Researcher: The starting design is a nanobody against an RNA-directed RNA polymerase from Prymnesiales, possibly just one domain of it.

Target: MTRLKPRNTQGTAVGDVSIARERRVHFAIYFPVEANVQPVHMFFSRFAAGDKVLSAACREGGLSLDRGRLVGSPERLNLFTMDGDLLRVDLELDAHLGSTLQPSSVLILEKGNRVPDYRLDEIRQSVSQREQGGCGIQ

Starting nanobody: QVQLQESGGGLVQAGGSLRLSCAASGNISSINTMGWYRQAPGKEREFVAGIFDDTTYYADSVKGRFTISRDNAKNTVYLQMNSLKPEDTAVYYCAAFSLAIIKFYWGQGTQVTVSS

Backbone model:
Amino acid sequence: MTRLKPRNTQGTAVGDVSIARERRVHFAIYFPVEANVQPVHMFFSRFAAGDKVLSAACREGGLSLDRGRLVGSPERLNLFTMDGDLLRVDLELDAHLGSTLQPSSVLILEKGNRVPDYRLDEIRQSVSQREQGGCGIQ
Amino acid sequence: QVQLQESGGGLVQAGGSLRLSCAASGNISSINTMGWYRQAPGKEREFVAGIFDDTTYYADSVKGRFTISRDNAKNTVYLQMNSLKPEDTAVYYCAAFSLAIIKFYWGQGTQVTVSS
Repeated sequence: MTRLKPRNTQGTAVGDVSIARERRVHFAIYFPVEANVQPVHMFFSRFAAGDKVLSAACREGGLSLDRGRLVGSPERLNLFTMDGDLLRVDLELDAHLGSTLQPSSVLILEKGNRVPDYRLDEIRQSVSQREQGGCGIQ
Repeated sequence: QVQLQESGGGLVQAGGSLRLSCAASGNISSINTMGWYRQAPGKEREFVAGIFDDTTYYADSVKGRFTISRDNAKNTVYLQMNSLKPEDTAVYYCAAFSLAIIKFYWGQGTQVTVSS
């Protein structure tokens, strides 16, 4: 094996292929449990507005939005990091990279202002090699 | 199964430099990203630098001072740390992520101590 970053051969990454490769940031997107959709590999420009990223994720999850809200629900849908930090829809992804958002990681789509603790723990365990934290990860 | 082994940590005076290495082995064909995180005592782990494909990313606190690079022939990622400050003192962890199976892998960590 001569490469540390093999080409993605296990599925189709969803994203705009016209985005220059060096501007792309990649995420595994987890959807609300009620959407009954498996996580999807998506990529975006690092300069994409958060509302565009949110809309694209909702489309891939089959979630209908009306003015940022799930149709039939009073709560907004939001994207969150594995640490539970909200991605602001009024900012570009680049504003979060280098602080709360790691490039090439996980984003969680969920209703409301936070990810429920049980869901956050479930996702963290799903992506971790260790049963509990360890190298500072919890 | 992926194993990551860090090396190159140590004690250095402020203003100095260190180069960290992380060698990857095992089933590395699915790894999309390698990078570095750090954790100071009593603090949460924070992202330092990462490389995906040929694109590099840096935490704001290290931009201009740290450079991440890789040697694909050796399956190794490097972190060149220049102009070190006492606040860079931490255990530095190599990390890898596979988007295909959605898994993170972590090394054991290497201590970096920057004295004033």

How does it sit?

Modeller: The structures and changes in binding described here are all predicted, not measured. Numbering is sequential along each chain, not by an antibody scheme.

The nanobody's CDR3 lays Phe97, Leu99, Ile102 and Phe104 across the target's strands and neighboring residues. In CDR2, Asp53 forms a salt bridge with target Arg21, while Phe52 and Tyr57 meet the target strand from Arg24 to His26. CDR1 reaches target Ser104, and framework residues Tyr37 and Phe47 rest against target Gln102.

Researcher: What does changing isoleucine 28 to leucine in CDR1 do?

Modeller: It comes out about level with the start in the prediction. The pose shifts, but neither side chain keeps a lasting contact with the target. Ile28 stays.

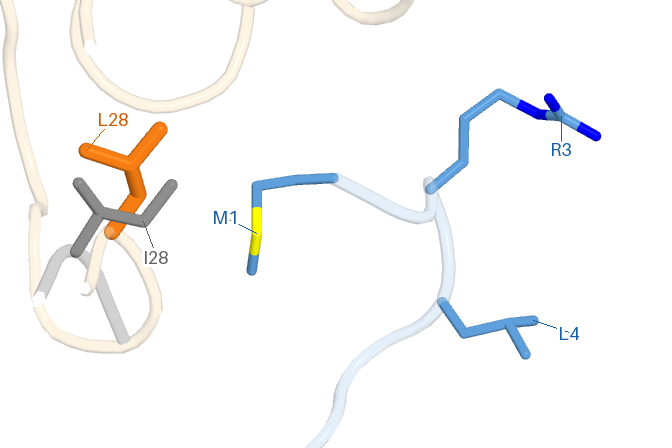
Isoleucine 28 to leucine with target Met1, Arg3 and Leu4, showing the old side chain in gray, the new in orange and target residues in blue. In every panel, a dashed line is a polar contact in that particular model; the text goes by what most predictions agree on, which may be fewer bonds.

Researcher: And serine 30 to leucine in CDR1, with phenylalanine 97 to glutamine in CDR3?

Modeller: The pair is computed to be strongly unfavorable and is dropped. Ser30 has no stable contact, whereas Phe97 covers target Ser104, Ser105 and Val106. Trading that ring for a polar amide plausibly costs packing, but the design has no reliable pose and neither change is isolated.

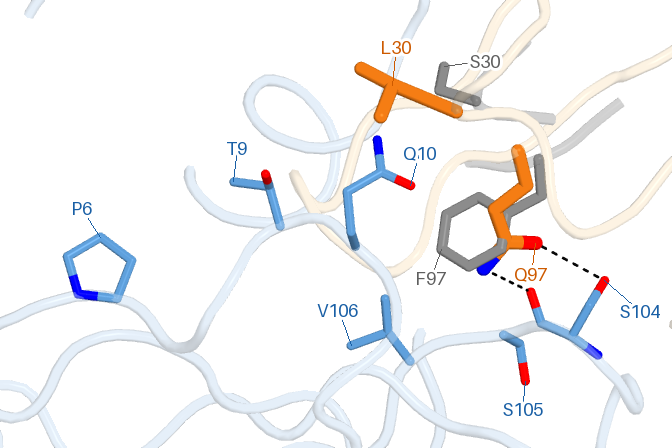
Phenylalanine 97 to glutamine and serine 30 to leucine, with target Pro6, Thr9, Gln10 and Ser104 to Val106.

Researcher: What about threonine 33 to glutamate in CDR1?

Modeller: That comes out behind in the prediction, so Thr33 stays. Threonine sits against target Ser104 and hydrogen-bonds to it. Glutamate leaves the nanobody's placement uncertain, perhaps because a long, charged side chain fits poorly there.

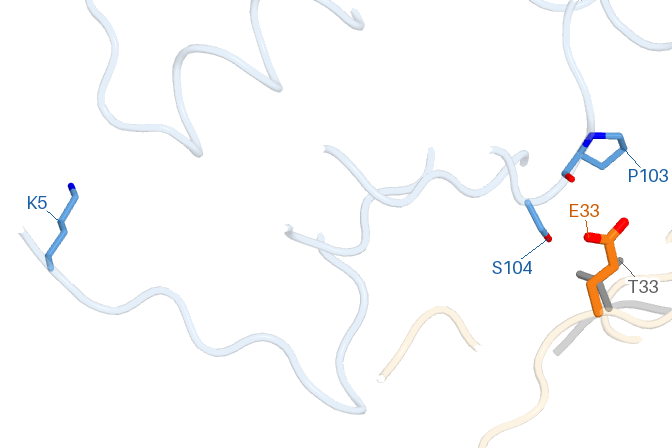
Threonine 33 to glutamate, with target Lys5, Pro103 and Ser104.

Researcher: How does tyrosine 57 to glutamate in CDR2 fare?

Modeller: It falls far behind in the prediction and is discarded. Tyr57 hydrogen-bonds to the backbone of target Arg24 and lies against target Val25 and Pro103. Glutamate yields no dependable pose, and probably cannot replace a ring that supplies both a broad surface and a hydroxyl.

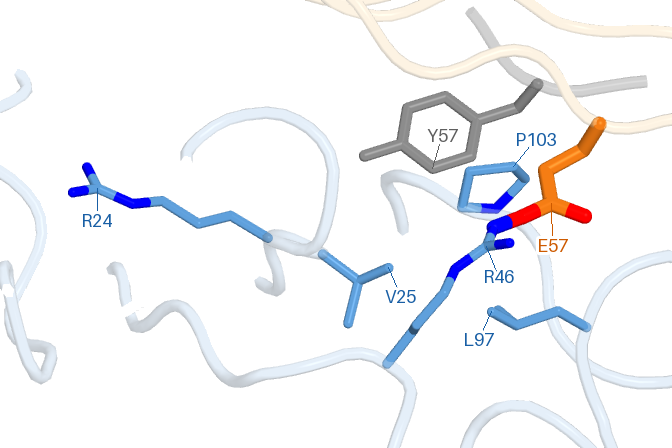
Tyrosine 57 to glutamate, with target Arg24, Val25 and Pro103.

Researcher: In the same loop, threonine 55 to isoleucine?

Modeller: This is computed to be favorable, making it the best design so far. Both side chains touch target Glu22, and the pose shifts. Isoleucine may cover the nonpolar stem of that glutamate better, though the contacts alone do not explain the gain.

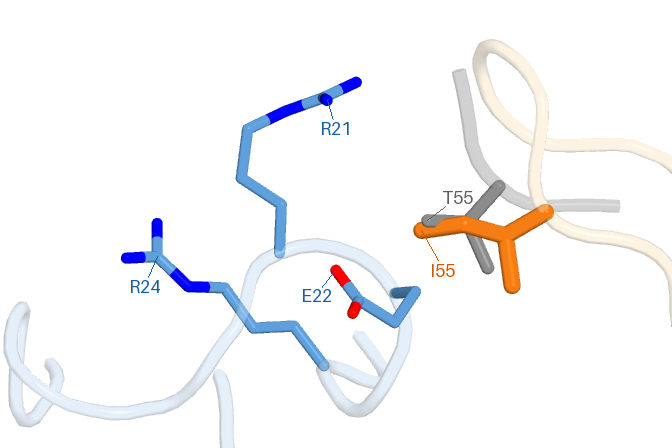
Threonine 55 to isoleucine, with target Arg21, Glu22 and Arg24.

Researcher: With Ile55 in place, what about tyrosine 57 to leucine plus lysine 103 to proline in CDR3?

Modeller: Together they come out far behind in the prediction, and neither is kept. Beforehand, Tyr57 has its earlier contacts plus target Arg46, while Lys103 hydrogen-bonds to the backbone of target Ser126 and leans on target Val127. Afterward, no trustworthy pose emerges. Leucine lacks the hydroxyl and proline restricts the backbone, so either could be responsible.

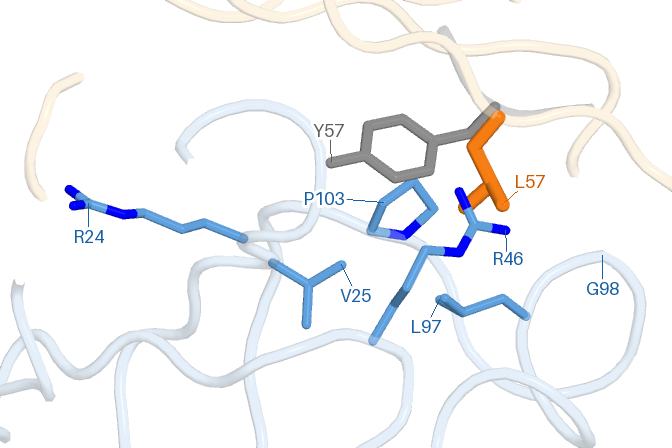
Tyrosine 57 to leucine, overlaid on the earlier pose, with target Arg24, Val25, Arg46 and Pro103.

Researcher: And phenylalanine 52 to valine in CDR2?

Modeller: It is computed to be unfavorable, so Phe52 remains. The ring rests on target His26, whereas valine meets target Ser104 in a shifted pose. Binder Thr33 regains a hydrogen bond to that serine, which apparently does not make up for leaving the histidine.

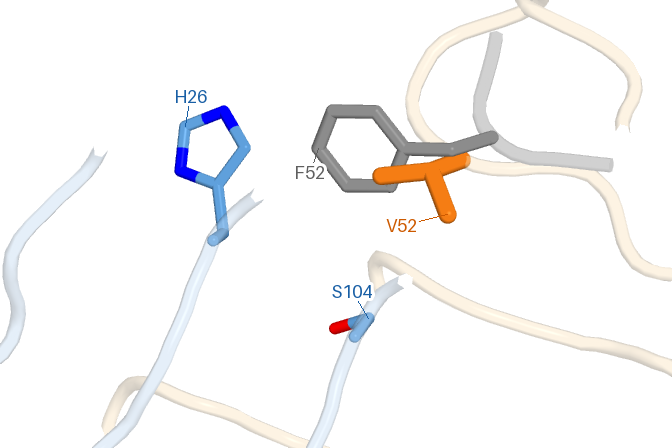
Phenylalanine 52 to valine, with target His26 and Ser104.

Researcher: What happens with aspartate 54 to tryptophan in CDR2, alongside lysine 103 to asparagine?

Modeller: The design comes out behind in the prediction and is set aside. In the best design so far, Asp54 forms a salt bridge with target Arg21. The pose moves, and tryptophan instead lies against target Arg21 and Glu22. Asn103 loses lysine's hydrogen bond and only grazes target Val127 to Gln129. Either lost polar contact could matter.

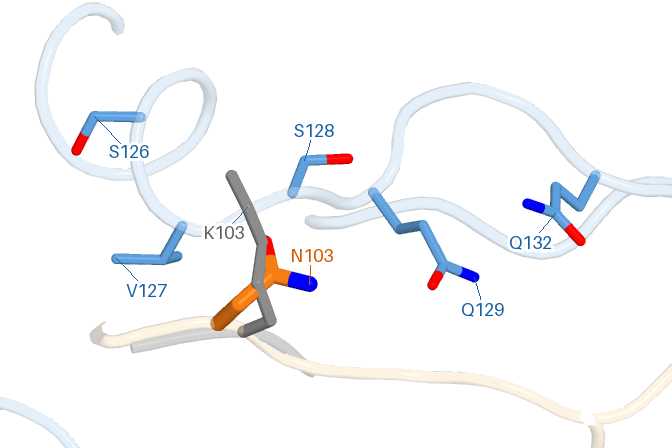
Lysine 103 to asparagine, with target Ser126 to Gln129.

Researcher: How about phenylalanine 104 to tryptophan in CDR3?

Modeller: The prediction puts it behind, and Phe104 stays. Phenylalanine nestles among target Met82, Ser105 and Val127, sharing a backbone-to-backbone hydrogen bond with that valine. Tryptophan may be too bulky, though there is no reliable pose to show it.

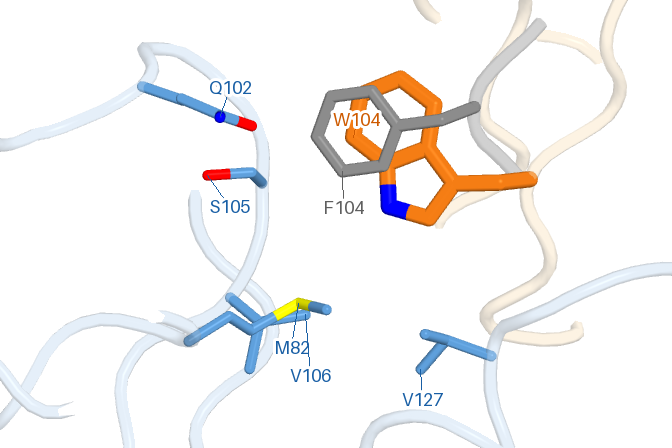
Phenylalanine 104 to tryptophan, with target Met82, Ser105 and Val127.

Researcher: And phenylalanine 52 to methionine with alanine 59 to glycine, both in CDR2?

Modeller: They are computed to be roughly neutral and are not adopted. Met52 still reaches target His26, and Gly59, like alanine, just brushes target Gly98. The pose shifts, restoring the hydrogen bond from binder Thr33 to target Ser104. Set beside valine, this suggests that reach matters more than aromaticity at position 52.

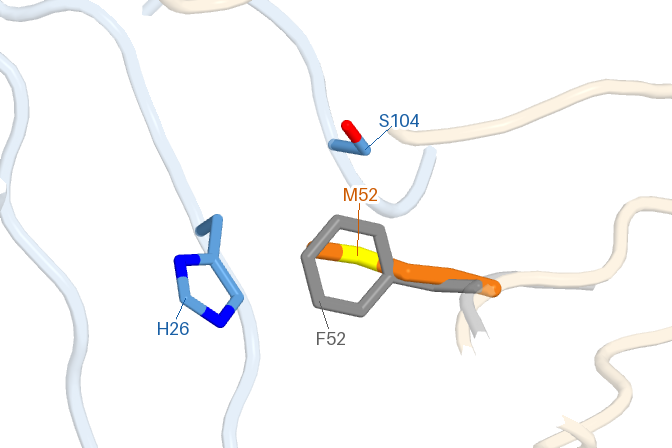
Phenylalanine 52 to methionine, with target His26 and Ser104.

Researcher: In CDR1, what about asparagine 32 to aspartate with threonine 33 to serine?

Modeller: This design comes out ahead in the prediction, and both changes carry forward. Neither residue at 32 steadily touches the target. Thr33 only rests against target Ser104, while Ser33 hydrogen-bonds to it in an adjusted pose. A small hydroxyl side chain may suit this spot, but the credit belongs to the pair.

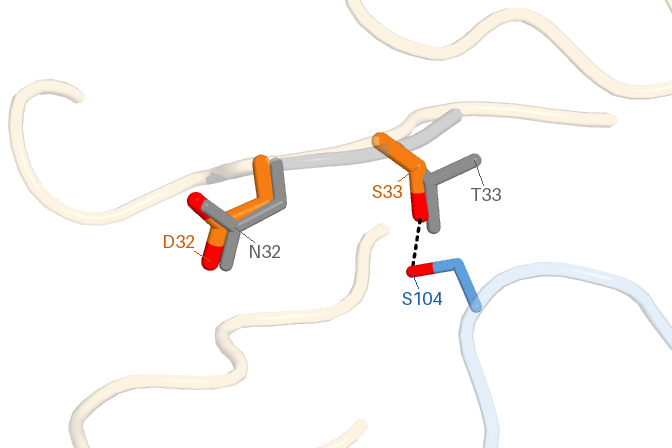
Threonine 33 to serine and asparagine 32 to aspartate, with target Ser104.

Researcher: What does isoleucine 55 to lysine do?

Modeller: It is computed to be highly unfavorable, so Ile55 is retained. Isoleucine's contact with target Glu22 might seem to invite a positive charge, yet lysine gives no settled pose. Repulsion from target Arg21, Arg23 and Arg24 is one possible reason, which neutral threonine and isoleucine would both escape.

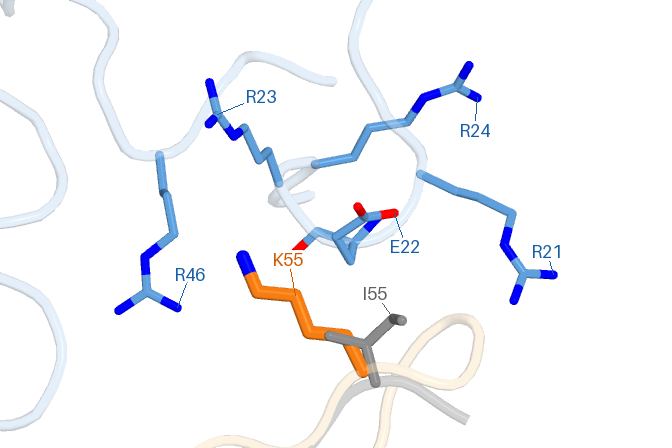
Isoleucine 55 to lysine, overlaid on the earlier pose, with target Arg21 to Arg24 and Arg46.

Researcher: And phenylalanine 97 to aspartate together with phenylalanine 104 to tyrosine?

Modeller: In the prediction they come out far behind, and both phenylalanines stay. Between them, the rings cover target Met82, Ser104 to Val106, and Val127. The new design cannot be placed with confidence. Burying a charge or an extra hydroxyl could be costly, but their effects cannot be separated.

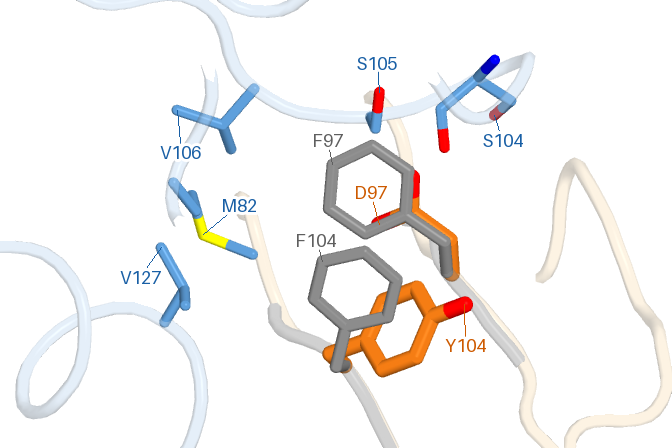
Phenylalanine 97 to aspartate and phenylalanine 104 to tyrosine, overlaid on the earlier pose, with target Met82, Ser104 to Val106, and Val127.

Researcher: How does leucine 99 to phenylalanine in CDR3 fare?

Modeller: It comes out far ahead in the prediction and is kept. Phe99 retains leucine's contacts with target His26, Phe27, Ala28 and His41 and adds target Ser104, so the broader ring probably fills this strand surface better. As the pose shifts, binder Asp60 meets target Gly98, while target Ser104 loses its hydrogen bond with binder Ser33 and its contact with binder Phe52.

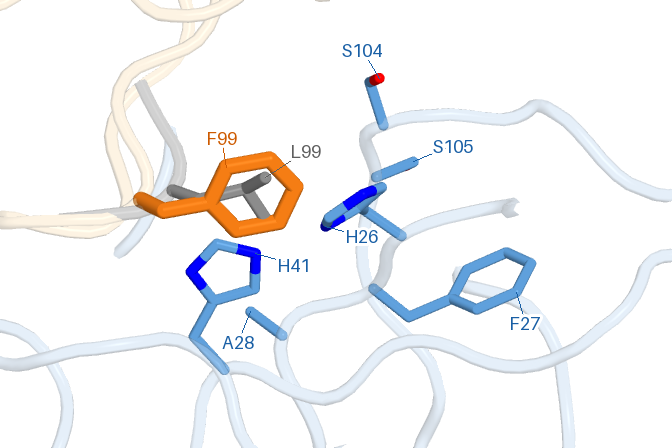
Leucine 99 to phenylalanine, with target His26, Phe27, Ala28, His41 and Ser104.

Researcher: What about aspartate 53 to glutamine in CDR2?

Modeller: The prediction is essentially unchanged, and Asp53 stays. Its salt bridge with target Arg21 gives way to a glancing contact between glutamine and target His26 as the pose moves. That bridge therefore seems dispensable here.

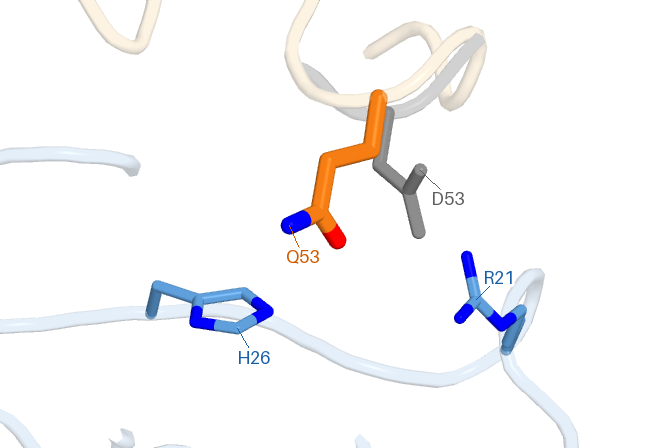
Aspartate 53 to glutamine, with target Arg21 and His26.

Researcher: Which design is best overall?

Modeller: The one combining asparagine 32 to aspartate, threonine 33 to serine, threonine 55 to isoleucine and leucine 99 to phenylalanine. It comes out far ahead of the start in the prediction, with a confidently modelled interface.

Its sequence: QVQLQESGGGLVQAGGSLRLSCAASGNISSIDSMGWYRQAPGKEREFVAGIFDDITYYADSVKGRFTISRDNAKNTVYLQMNSLKPEDTAVYYCAAFSFAIIKFYWGQGTQVTVSS

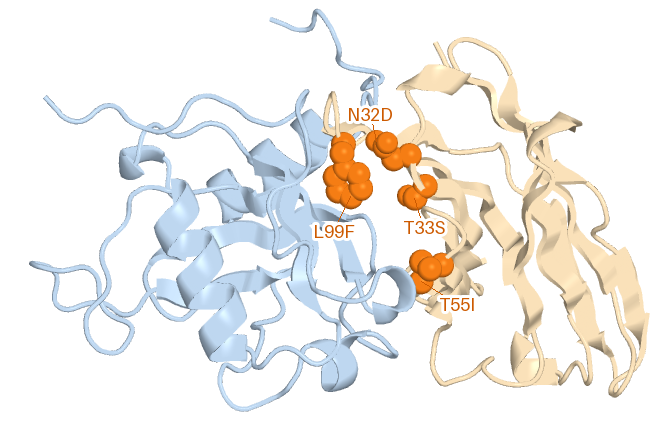
The whole final complex, with the target pale blue, the binder pale orange and side chains that differ from the start as orange spheres.

Researcher: What does this target want from a binder?

Modeller: The predictions favor a nonpolar CDR3 face over the target's strands, with phenylalanine at binder positions 97, 99 and 104. Extra bulk helps at 99, but tryptophan at 104 is disfavored. In CDR2 they favor Tyr57 for packing and hydrogen bonding, nonpolar Ile55, and a side chain at 52 long enough to reach target His26. In CDR1 they favor Asp32 and the small Ser33 together.

Binder Tyr37, Phe47 and Ile102 also carry the modelled interface but are never varied, and Asp54 and Lys103 look worth keeping on the evidence of paired changes only. The predictions argue against glutamate at binder positions 33 and 57, lysine at 55 and, less certainly, polar replacements for Phe97.